The target is the radical SAM core domain of biotin synthase from Leptospira biflexa serovar Patoc.

Target sequence: NRVRIHILDNIKNGYCPEDCGYCAQRKGGESGIQEYSLKSPEEIWEDAKKAKENGAYRFCMVTSGRGPTDKAVDKLAETISKINGELGMKVCLSAGILDGKKAKTLKDAGLDRYNHNLNTSESKYNEICSTHTFKDRLTTLEAAKEAEIGLCSGIIVGMGEELKDIVQVAFELKRLGVISIPVNFFIPIKGHAIQKSTLTPEFCVRVLSVFRLVNPD

Starting minibinder: MKISIKIIKSEEDMIMFLVDFYEAPLSIIAKVMKKLFQVMYDATDDEDLKETLRSYLEELSKIKPDDEEAIEEFLEKFGIGGDLFDLLKALSQ

In silico complex, binder last:
């Protein structure tokens, strides 16, 4: 019944909580960076005001790095509280790995959703990521769930996984009670020398059907 | 669970086709398939894949958006009704 405006890469409407397209090989973005967004709290506030003026229902913040420090969480919490309280917008965050204390701090500040994809099955995960584990991502989602933050979590398709991997993730996401499941189909651009996806139209249909059938609501 | 569609260029060599699942009626699934197949068609230079995609897009173009029986018949060509139900049941236990 409702139309929701999600802000993708537009500073005027906020930050987009995107995993990088090279997500199976997110080495440069995760391994050495401890910063969240380079924007100051004042710049973020101005972006949030512009998003409100443009009718955005939700303002999403994305930070780089493995996960936020306690100091970064405190600053994010202050910003979230101001946006929520003064602009009345729902706030979403994608900032990497969280523990329960950090999740509670963010929830107390008014965080509505946390975006943290599982990306692939536990058994496949070690093949696509060397800097953290499936367990690390699952633990973050459980911490956010226990803090009563709404969960957005999904997968990446086209990295050599089998249908059974997709089904396993679908049931994990159902168990976690996620609100939104981004399913990312990894489609190579023609003429480039980079490794090509193994994605077929038949597999895509089966993936879409899995998510439809596992959660038919 | 709900569906929304976003197309995001994540790297120079790759396109990330995002489907955000919430509210998933068959008419929406059909729209997602059409869009996804078209993006794949435009992105590939594999002639066999282009032919397969062109054939599927042609079939989908003949299906009315509210014709759930026709959409289900299209999906069944990929083993969705039988094999997938059995797999889901086995893994849900």
């Amino acid at each position: 019944n409702r139309v929701r405006i999600h802000i993708l890469d537009n500073i005027k409407n906020g930050y987009c909580p995107e995993d990088c397209g090279y997500c199976a090989q997110r080495k440069g973005g995760e391994s050495g960076i401890q910063e969240y967004s380079l924007k100051s709290p004042e710049e973020i506030w101005e972006d949030a005001k512009k998003a409100k003026e443009n009718g955005a229902y939700r303002f999403c913040m994305v930070t780089s790095g493995r996960g936020p420090t306690d100091k970064a969480v405190d600053k994010l919490a202050e910003t979230i509280s101001k946006i929520n309280g003064e602009l009345g917008m729902k706030v979403c965050l994608s900032a990497g790995i969280l523990d329960g204390k950090k999740a509670k701090t963010l929830k107390d500040a008014g965080l509505d959703r946390y975006n943290h994809n599982l990306n692939t099955s536990e058994s496949k995960y070690n093949e696509i990521c060397s800097t953290h584990t499936f367990k690390d991502r699952l633990t973050t989602l459980e911490a956010a769930k226990e803090a009563e933050i709404g969960l957005c979590s999904g997968i990446i398709v086209g990295m050599g996984e089998e249908l059974k991997d997709i089904v396993q993730v679908a049931f994990e996401l159902k168990r976690l009670g996620v609100i939104s499941i981004p399913v990312n189909f990894f489609i190579p651009i023609k003429g480039h020398a980079i490794q090509k996806s193994t994605l077929t139209p038949e597999f895509c249909v089966r993936v879409l059907s899995v998510f439809r059938l596992v959660n038919p609501d | 669970m709900k569906i929304s569609i976003k197309i995001i260029k994540s790297e120079e060599d790759m396109i990330m086709f995002l489907v955000d699942f919430y509210e998933a009626p068959l008419s929406i699934i059909a729209k997602v398939m059409k869009k996804l197949f078209q993006v794949m068609y435009d992105a590939t230079d594999d002639e066999d894949l282009k032919e397969t995609l062109r054939s599927y897009l042609e079939e989908l173009s003949k299906i009315k958006p509210d014709d759930e029986e026709a959409i289900e018949e299209f999906l069944e060509k990929f083993g969705i009704g039988g094999d997938l139900f059995d797999l889901l049941k086995a893994l849900s236990q």

Every structure and effect described here comes from comparing predicted complexes, not from measurement.

## Variant 1: Leu36→Val

With Leu36→Val in the binder's first helix, computed binding goes down. Valine still meets target Phe185 and Cys204, but the shorter side chain probably fills this nonpolar patch less well. Replacements are kept only when computed binding goes up, so the starting sequence remains the working design.

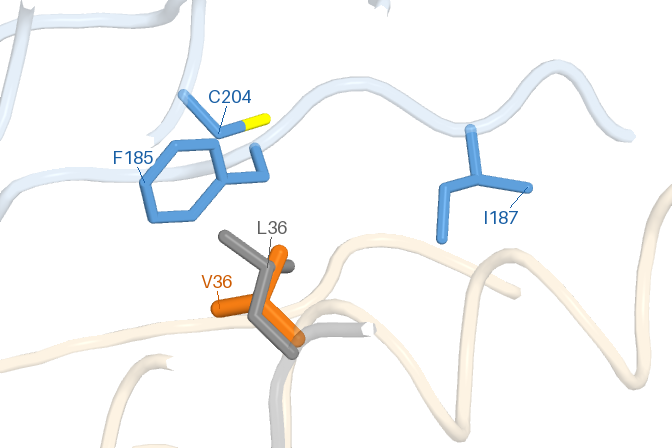
Leu36→Val, with the old side chain gray, the new one orange, and target Phe185, Ile187 and Cys204 blue. Here and below, any dashes link polar atoms that lie close in one sampled model; the text follows the consensus of the predictions, so the two can differ.

## Variant 2: Val32→Ala

Val32→Ala, also in the first helix, leaves computed binding about level. Valine rests against target Leu208, whereas alanine has no steady partner and the binder shifts. That contact appears dispensable.

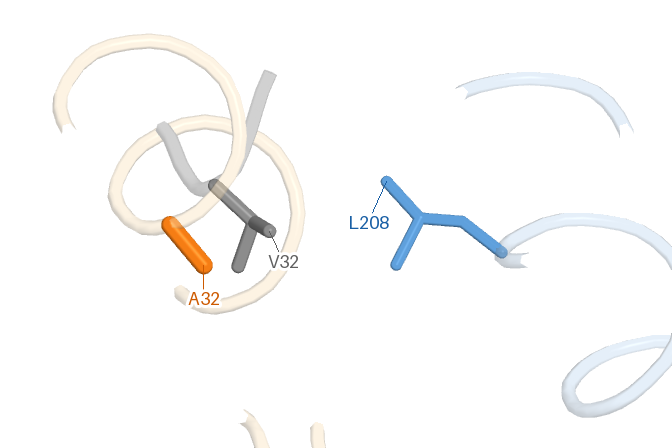
Val32→Ala beside target Leu208.

## Variant 3: Met14→Trp/Val39→Trp

Computed binding goes down with Met14→Trp/Val39→Trp. In the binder's second strand, Met14 lies across target Phe186, Ile187 and Pro188, while tryptophan only grazes target Asn184. Position 39, in the first helix, stays on target Ile187. The binder moves and loses backbone hydrogen bonds to target Ile187 and Ile189, suggesting that bulk at one or both positions disturbs strand pairing.

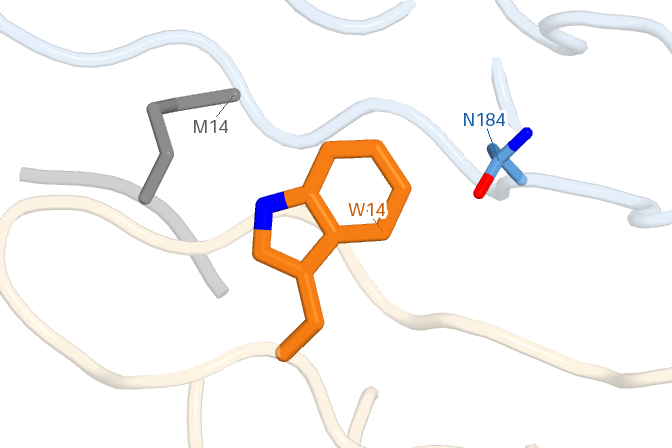
Met14→Trp near target Asn184, with the old binder laid onto the new pose.

## Variant 4: Asp13→Glu

Asp13→Glu makes little difference to computed binding. This second-strand residue gives up contact with target His192 but keeps its backbone hydrogen bond to target Ile189, which either side chain allows.

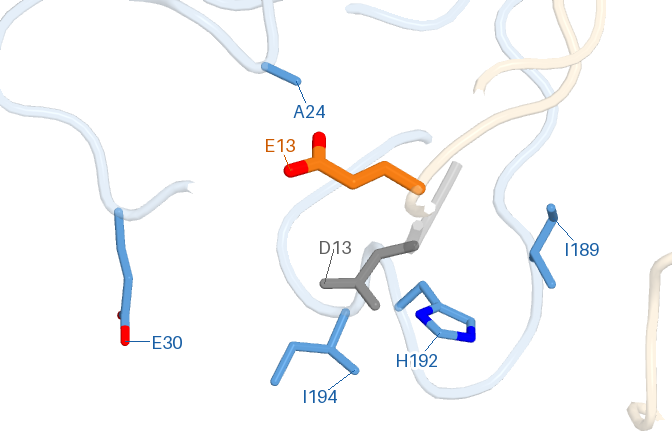
Asp13→Glu with target Ile189, His192 and Ile194.

## Variant 5: Leu18→Phe/Ala43→Thr

After Leu18→Phe/Ala43→Thr, computed binding is essentially unchanged. In the second strand, phenylalanine sits on target Pro182 as leucine does. In the first helix, position 43 trades a backbone hydrogen bond with target Lys190 for contact with target Ile187.

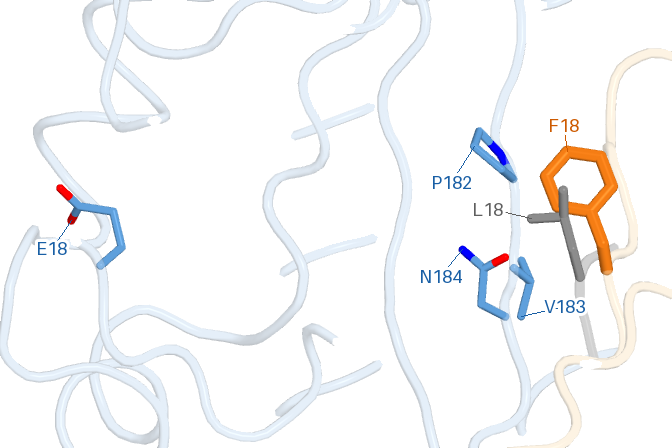
Leu18→Phe with target Pro182, Val183 and Asn184.

## Variant 6: Glu11→Ile/Leu75→His

Glu11→Ile/Leu75→His sends computed binding sharply down, and the binder can no longer be placed reliably. Its loop residue Glu11 only brushes target Ile189, and Leu75 in its third helix only skims target Val205 and Ser209. Such light contacts do not explain the loss.

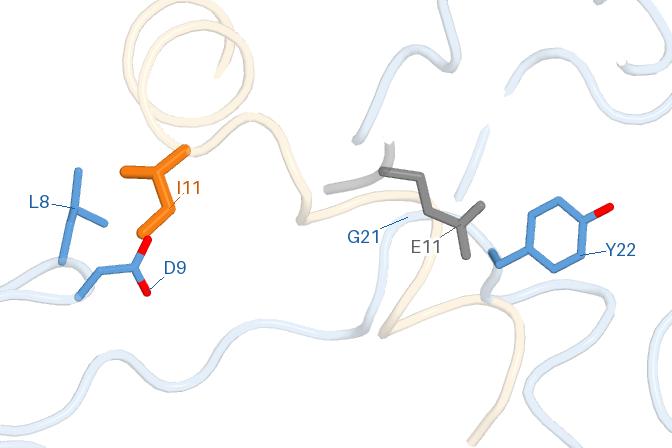
Glu11→Ile laid onto the earlier pose, near target Leu8, Asp9, Gly21 and Tyr22.

## Variant 7: Phe37→Tyr/Leu53→Phe

Computed binding goes down for Phe37→Tyr/Leu53→Phe. In the first helix, tyrosine gains a hydrogen bond to the backbone of target Pro201 but loses target Val205. In the second helix, the new phenylalanine reaches target Thr200 as well as Pro201. The binder shifts, pairing its N-terminal segment with target Ile179 and Ile181 while losing backbone bonds to target Ile187 and Ile189. The larger side chains may crowd the original arrangement.

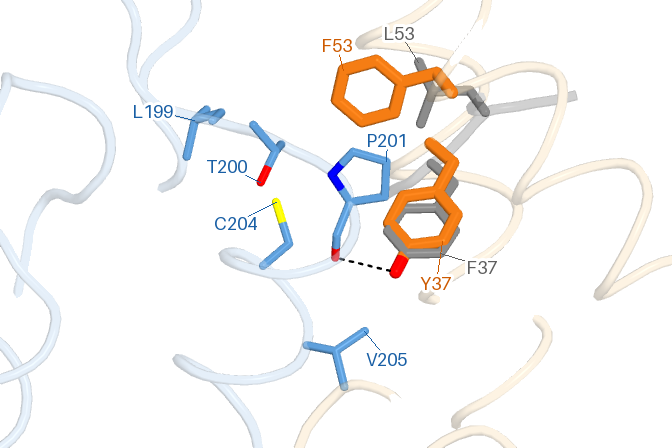
Phe37→Tyr/Leu53→Phe around target Thr200, Pro201 and Val205.

## Variant 8: Thr52→Ser/Tyr56→Asp

With Thr52→Ser/Tyr56→Asp in the second helix, computed binding goes far down. Binder Tyr56 covers target Pro201 and Glu202 and hydrogen-bonds to the latter; aspartate hardly reaches the proline. Position 52 is peripheral either way. The pose changes and strand pairing is partly lost. Swapping a ring for an acid near a glutamate is a plausible cause, though it is not tested alone.

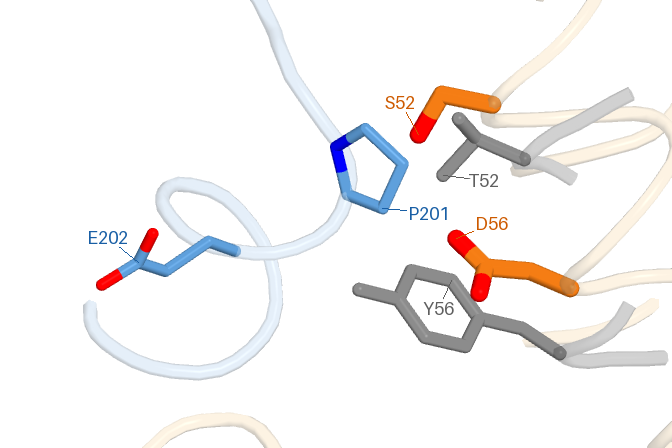
Thr52→Ser/Tyr56→Asp beside target Pro201 and Glu202.

## Variant 9: Asp20→Glu/Leu49→Lys

Computed binding holds about steady with Asp20→Glu/Leu49→Lys. Second-strand position 20 exchanges hydrogen bonds to target Ser180 and Ile181 for contact with target Pro182, and second-helix position 49 lets go of target Pro201. Neither original interaction seems essential.

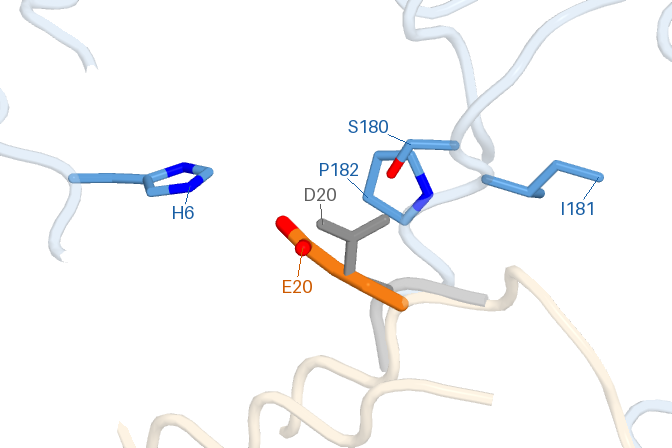
Asp20→Glu with target Ser180, Ile181 and Pro182.

## Variant 10: Asp42→Tyr/Phe78→Asp

Asp42→Tyr/Phe78→Asp brings computed binding steeply down, leaving no dependable pose. First-helix Asp42 merely grazes target Lys190, but third-helix Phe78 lies against target Glu202 and Val205 and makes a backbone hydrogen bond to target Arg206. An acid probably suits this partly nonpolar, partly acidic surface poorly, although the tyrosine may contribute to the drop.

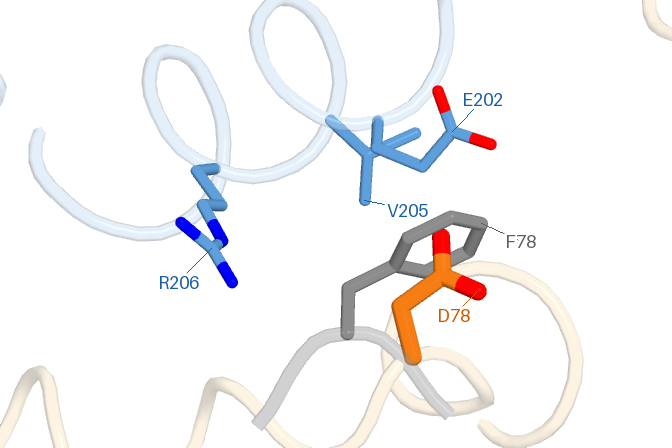
Phe78→Asp with target Glu202, Val205 and Arg206.

## Variant 11: Leu18→Gln

With Leu18→Gln, computed binding goes up. Glutamine keeps the contact with target Pro182 and extends to target Asn184. Its amide may suit that polar neighbour, which neither leucine nor the phenylalanine of variant 5 engages. Gln18 enters the working design.

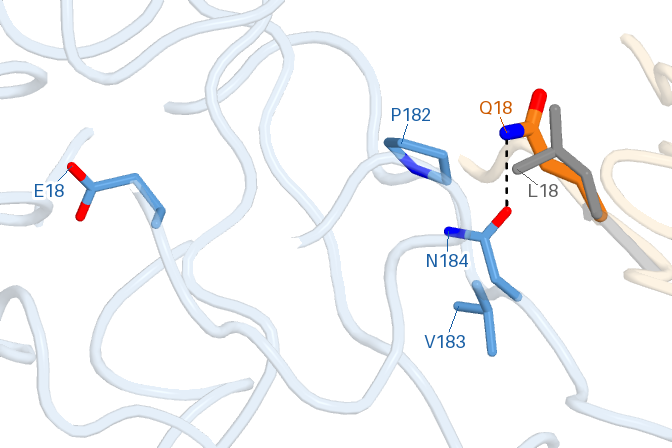
Leu18→Gln with target Pro182, Val183 and Asn184.

## Variant 12: Leu26→Lys/Leu53→Thr

Computed binding goes down heavily with Leu26→Lys/Leu53→Thr. First-helix Leu26 rests on target Arg212, and lysine there brings two positive charges together. Threonine, meanwhile, nearly loses the contact that binder Leu53 makes with target Pro201. Repulsion and looser packing could both matter.

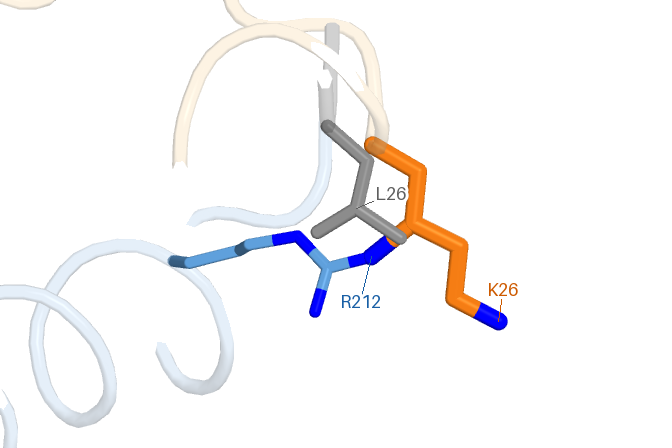
Leu26→Lys beside target Arg212.

## Variant 13: Leu53→Glu/Phe78→Met

Leu53→Glu/Phe78→Met leaves computed binding much as it is. Glutamate still reaches target Pro201. Methionine settles against target Pro201, Glu202 and Val205, the last two of which binder Phe78 touches only lightly in the current working design. Both positions seem to accept a long, flexible side chain, at least together.

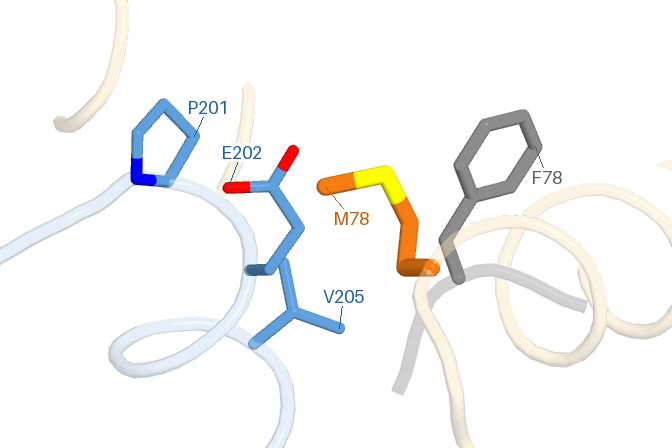
Phe78→Met with target Pro201, Glu202 and Val205.

## Variant 14: Ser10→Leu/Leu36→Glu

For Ser10→Leu/Leu36→Glu, computed binding goes far down and the binder's placement becomes uncertain. First-strand Ser10 has no stable target partner, whereas binder Leu36 sits on target Phe185 and Cys204. Burying a charge there is the likelier cause, consistent with the sensitivity seen in variant 1.

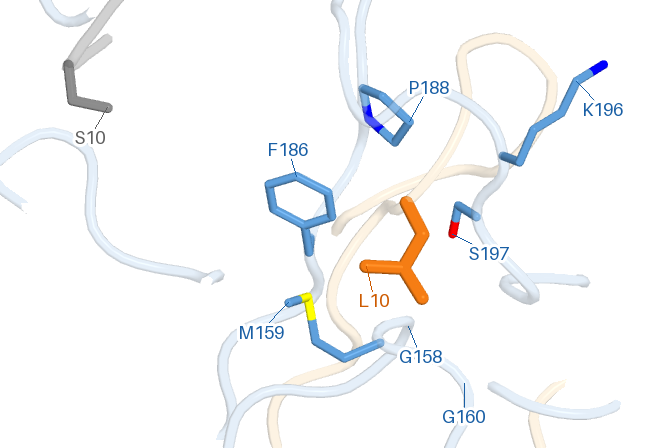
Ser10→Leu laid onto the earlier pose, near target Met159, Phe186 and Pro188.

## Variant 15: Asp13→Gln/Leu53→Ser

Asp13→Gln/Leu53→Ser takes computed binding down. Glutamine retains the backbone bond to target Ile189 but drops the hydrogen bond that aspartate makes to target His192 in the working design. Serine, like threonine earlier, scarcely reaches target Pro201. Either loss may be responsible.

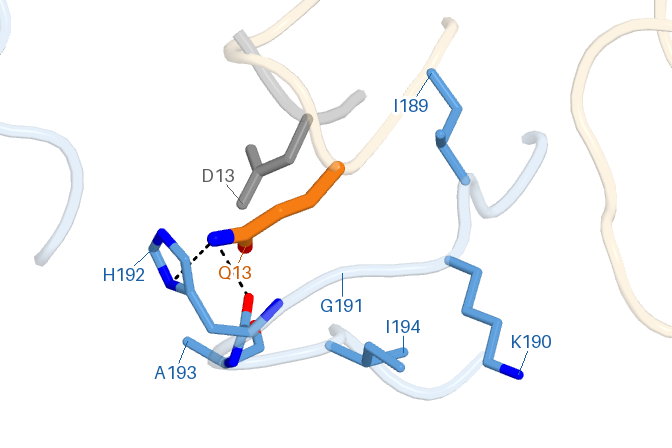
Asp13→Gln with target Ile189, Lys190 and His192.

## Variant 16: Leu36→Val/Leu84→Ile

Computed binding goes down with Leu36→Val/Leu84→Ile. Position 36 stays on target Phe185 and Cys204, while fourth-helix position 84 keeps target Leu163 and adds target Arg206. Since the valine is unfavorable alone in variant 1, it may account for this result too.

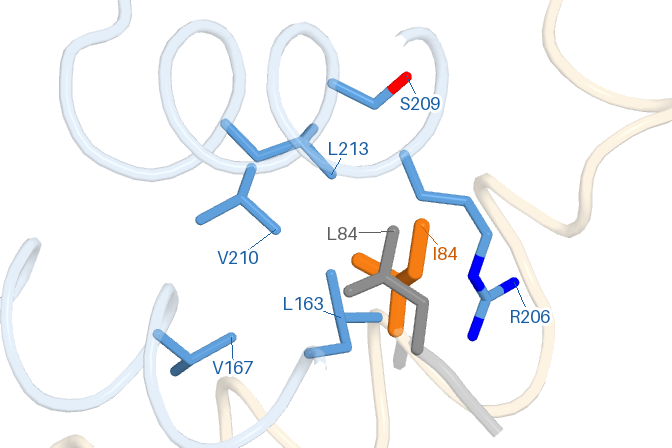
Leu84→Ile with target Leu163, Arg206 and Val210.

## Variant 17: Lys2→Glu/Leu88→Val

With Lys2→Glu/Leu88→Val, computed binding goes up. Near the binder's N terminus, lysine has no steady partner, while glutamate hydrogen-bonds to target Tyr57. In the fourth helix, valine keeps leucine's contacts with target Val167, Phe171 and Leu213. The pose also adjusts, and binder Ala24 gains a backbone hydrogen bond to target Arg212. The new bonds may help, but neither replacement can be credited alone. Both join the working design.

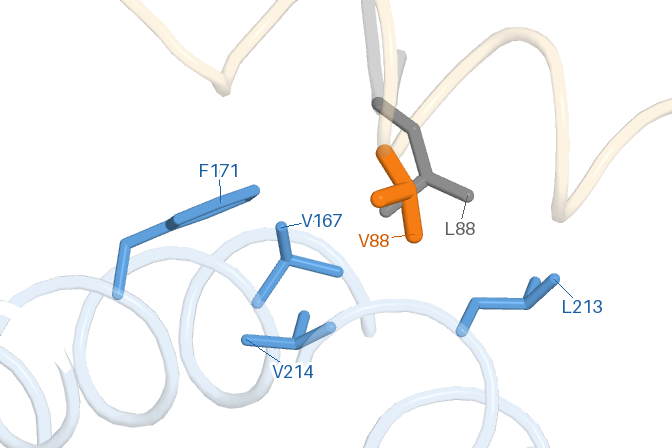
Leu88→Val with target Val167, Phe171, Leu213 and Val214.

## The resulting design

The best design carries Lys2→Glu/Leu18→Gln/Leu88→Val. Its interface is confidently predicted, and its computed binding is far above that of the start.

Final sequence: MEISIKIIKSEEDMIMFQVDFYEAPLSIIAKVMKKLFQVMYDATDDEDLKETLRSYLEELSKIKPDDEEAIEEFLEKFGIGGDLFDLVKALSQ

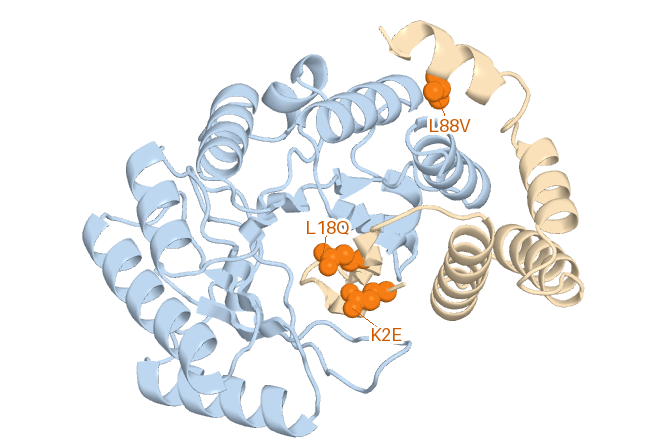
The final complex, with the target pale blue, the binder pale orange, and binder Glu2, Gln18 and Val88 as orange spheres.

## What the predictions favor

The predictions favor a binder strand whose residues 13, 15, 17, 19 and 21 pair backbone to backbone with the target from Ile189 to Ile181. Glutamine at binder position 18 is the one improvement shown in isolation, and in the final model it hydrogen-bonds to target Asn184.

Beside the strand, the binder's helices supply mostly nonpolar side chains. Leucine is preferred at 36 against target Phe185 and Cys204. Binder Phe37, Tyr56, a leucine-length residue at 53 and phenylalanine or methionine at 78 cover target Pro201, Glu202 and Val205. Binder Leu87, Val88 and Leu91 meet the target helix around Val167, with the valine favored together with glutamate at 2.

The clearest thing to avoid is shortening position 36 to valine. Paired replacements also caution against acids at 36, 56 or 78, a positive charge at 26 beside target Arg212, small polar residues at 53, and added bulk at 14 and 39 or at 37 and 53, which accompanies lost strand pairing. Even light contacts, as at 11 and 75, do not guarantee that a position is free to change.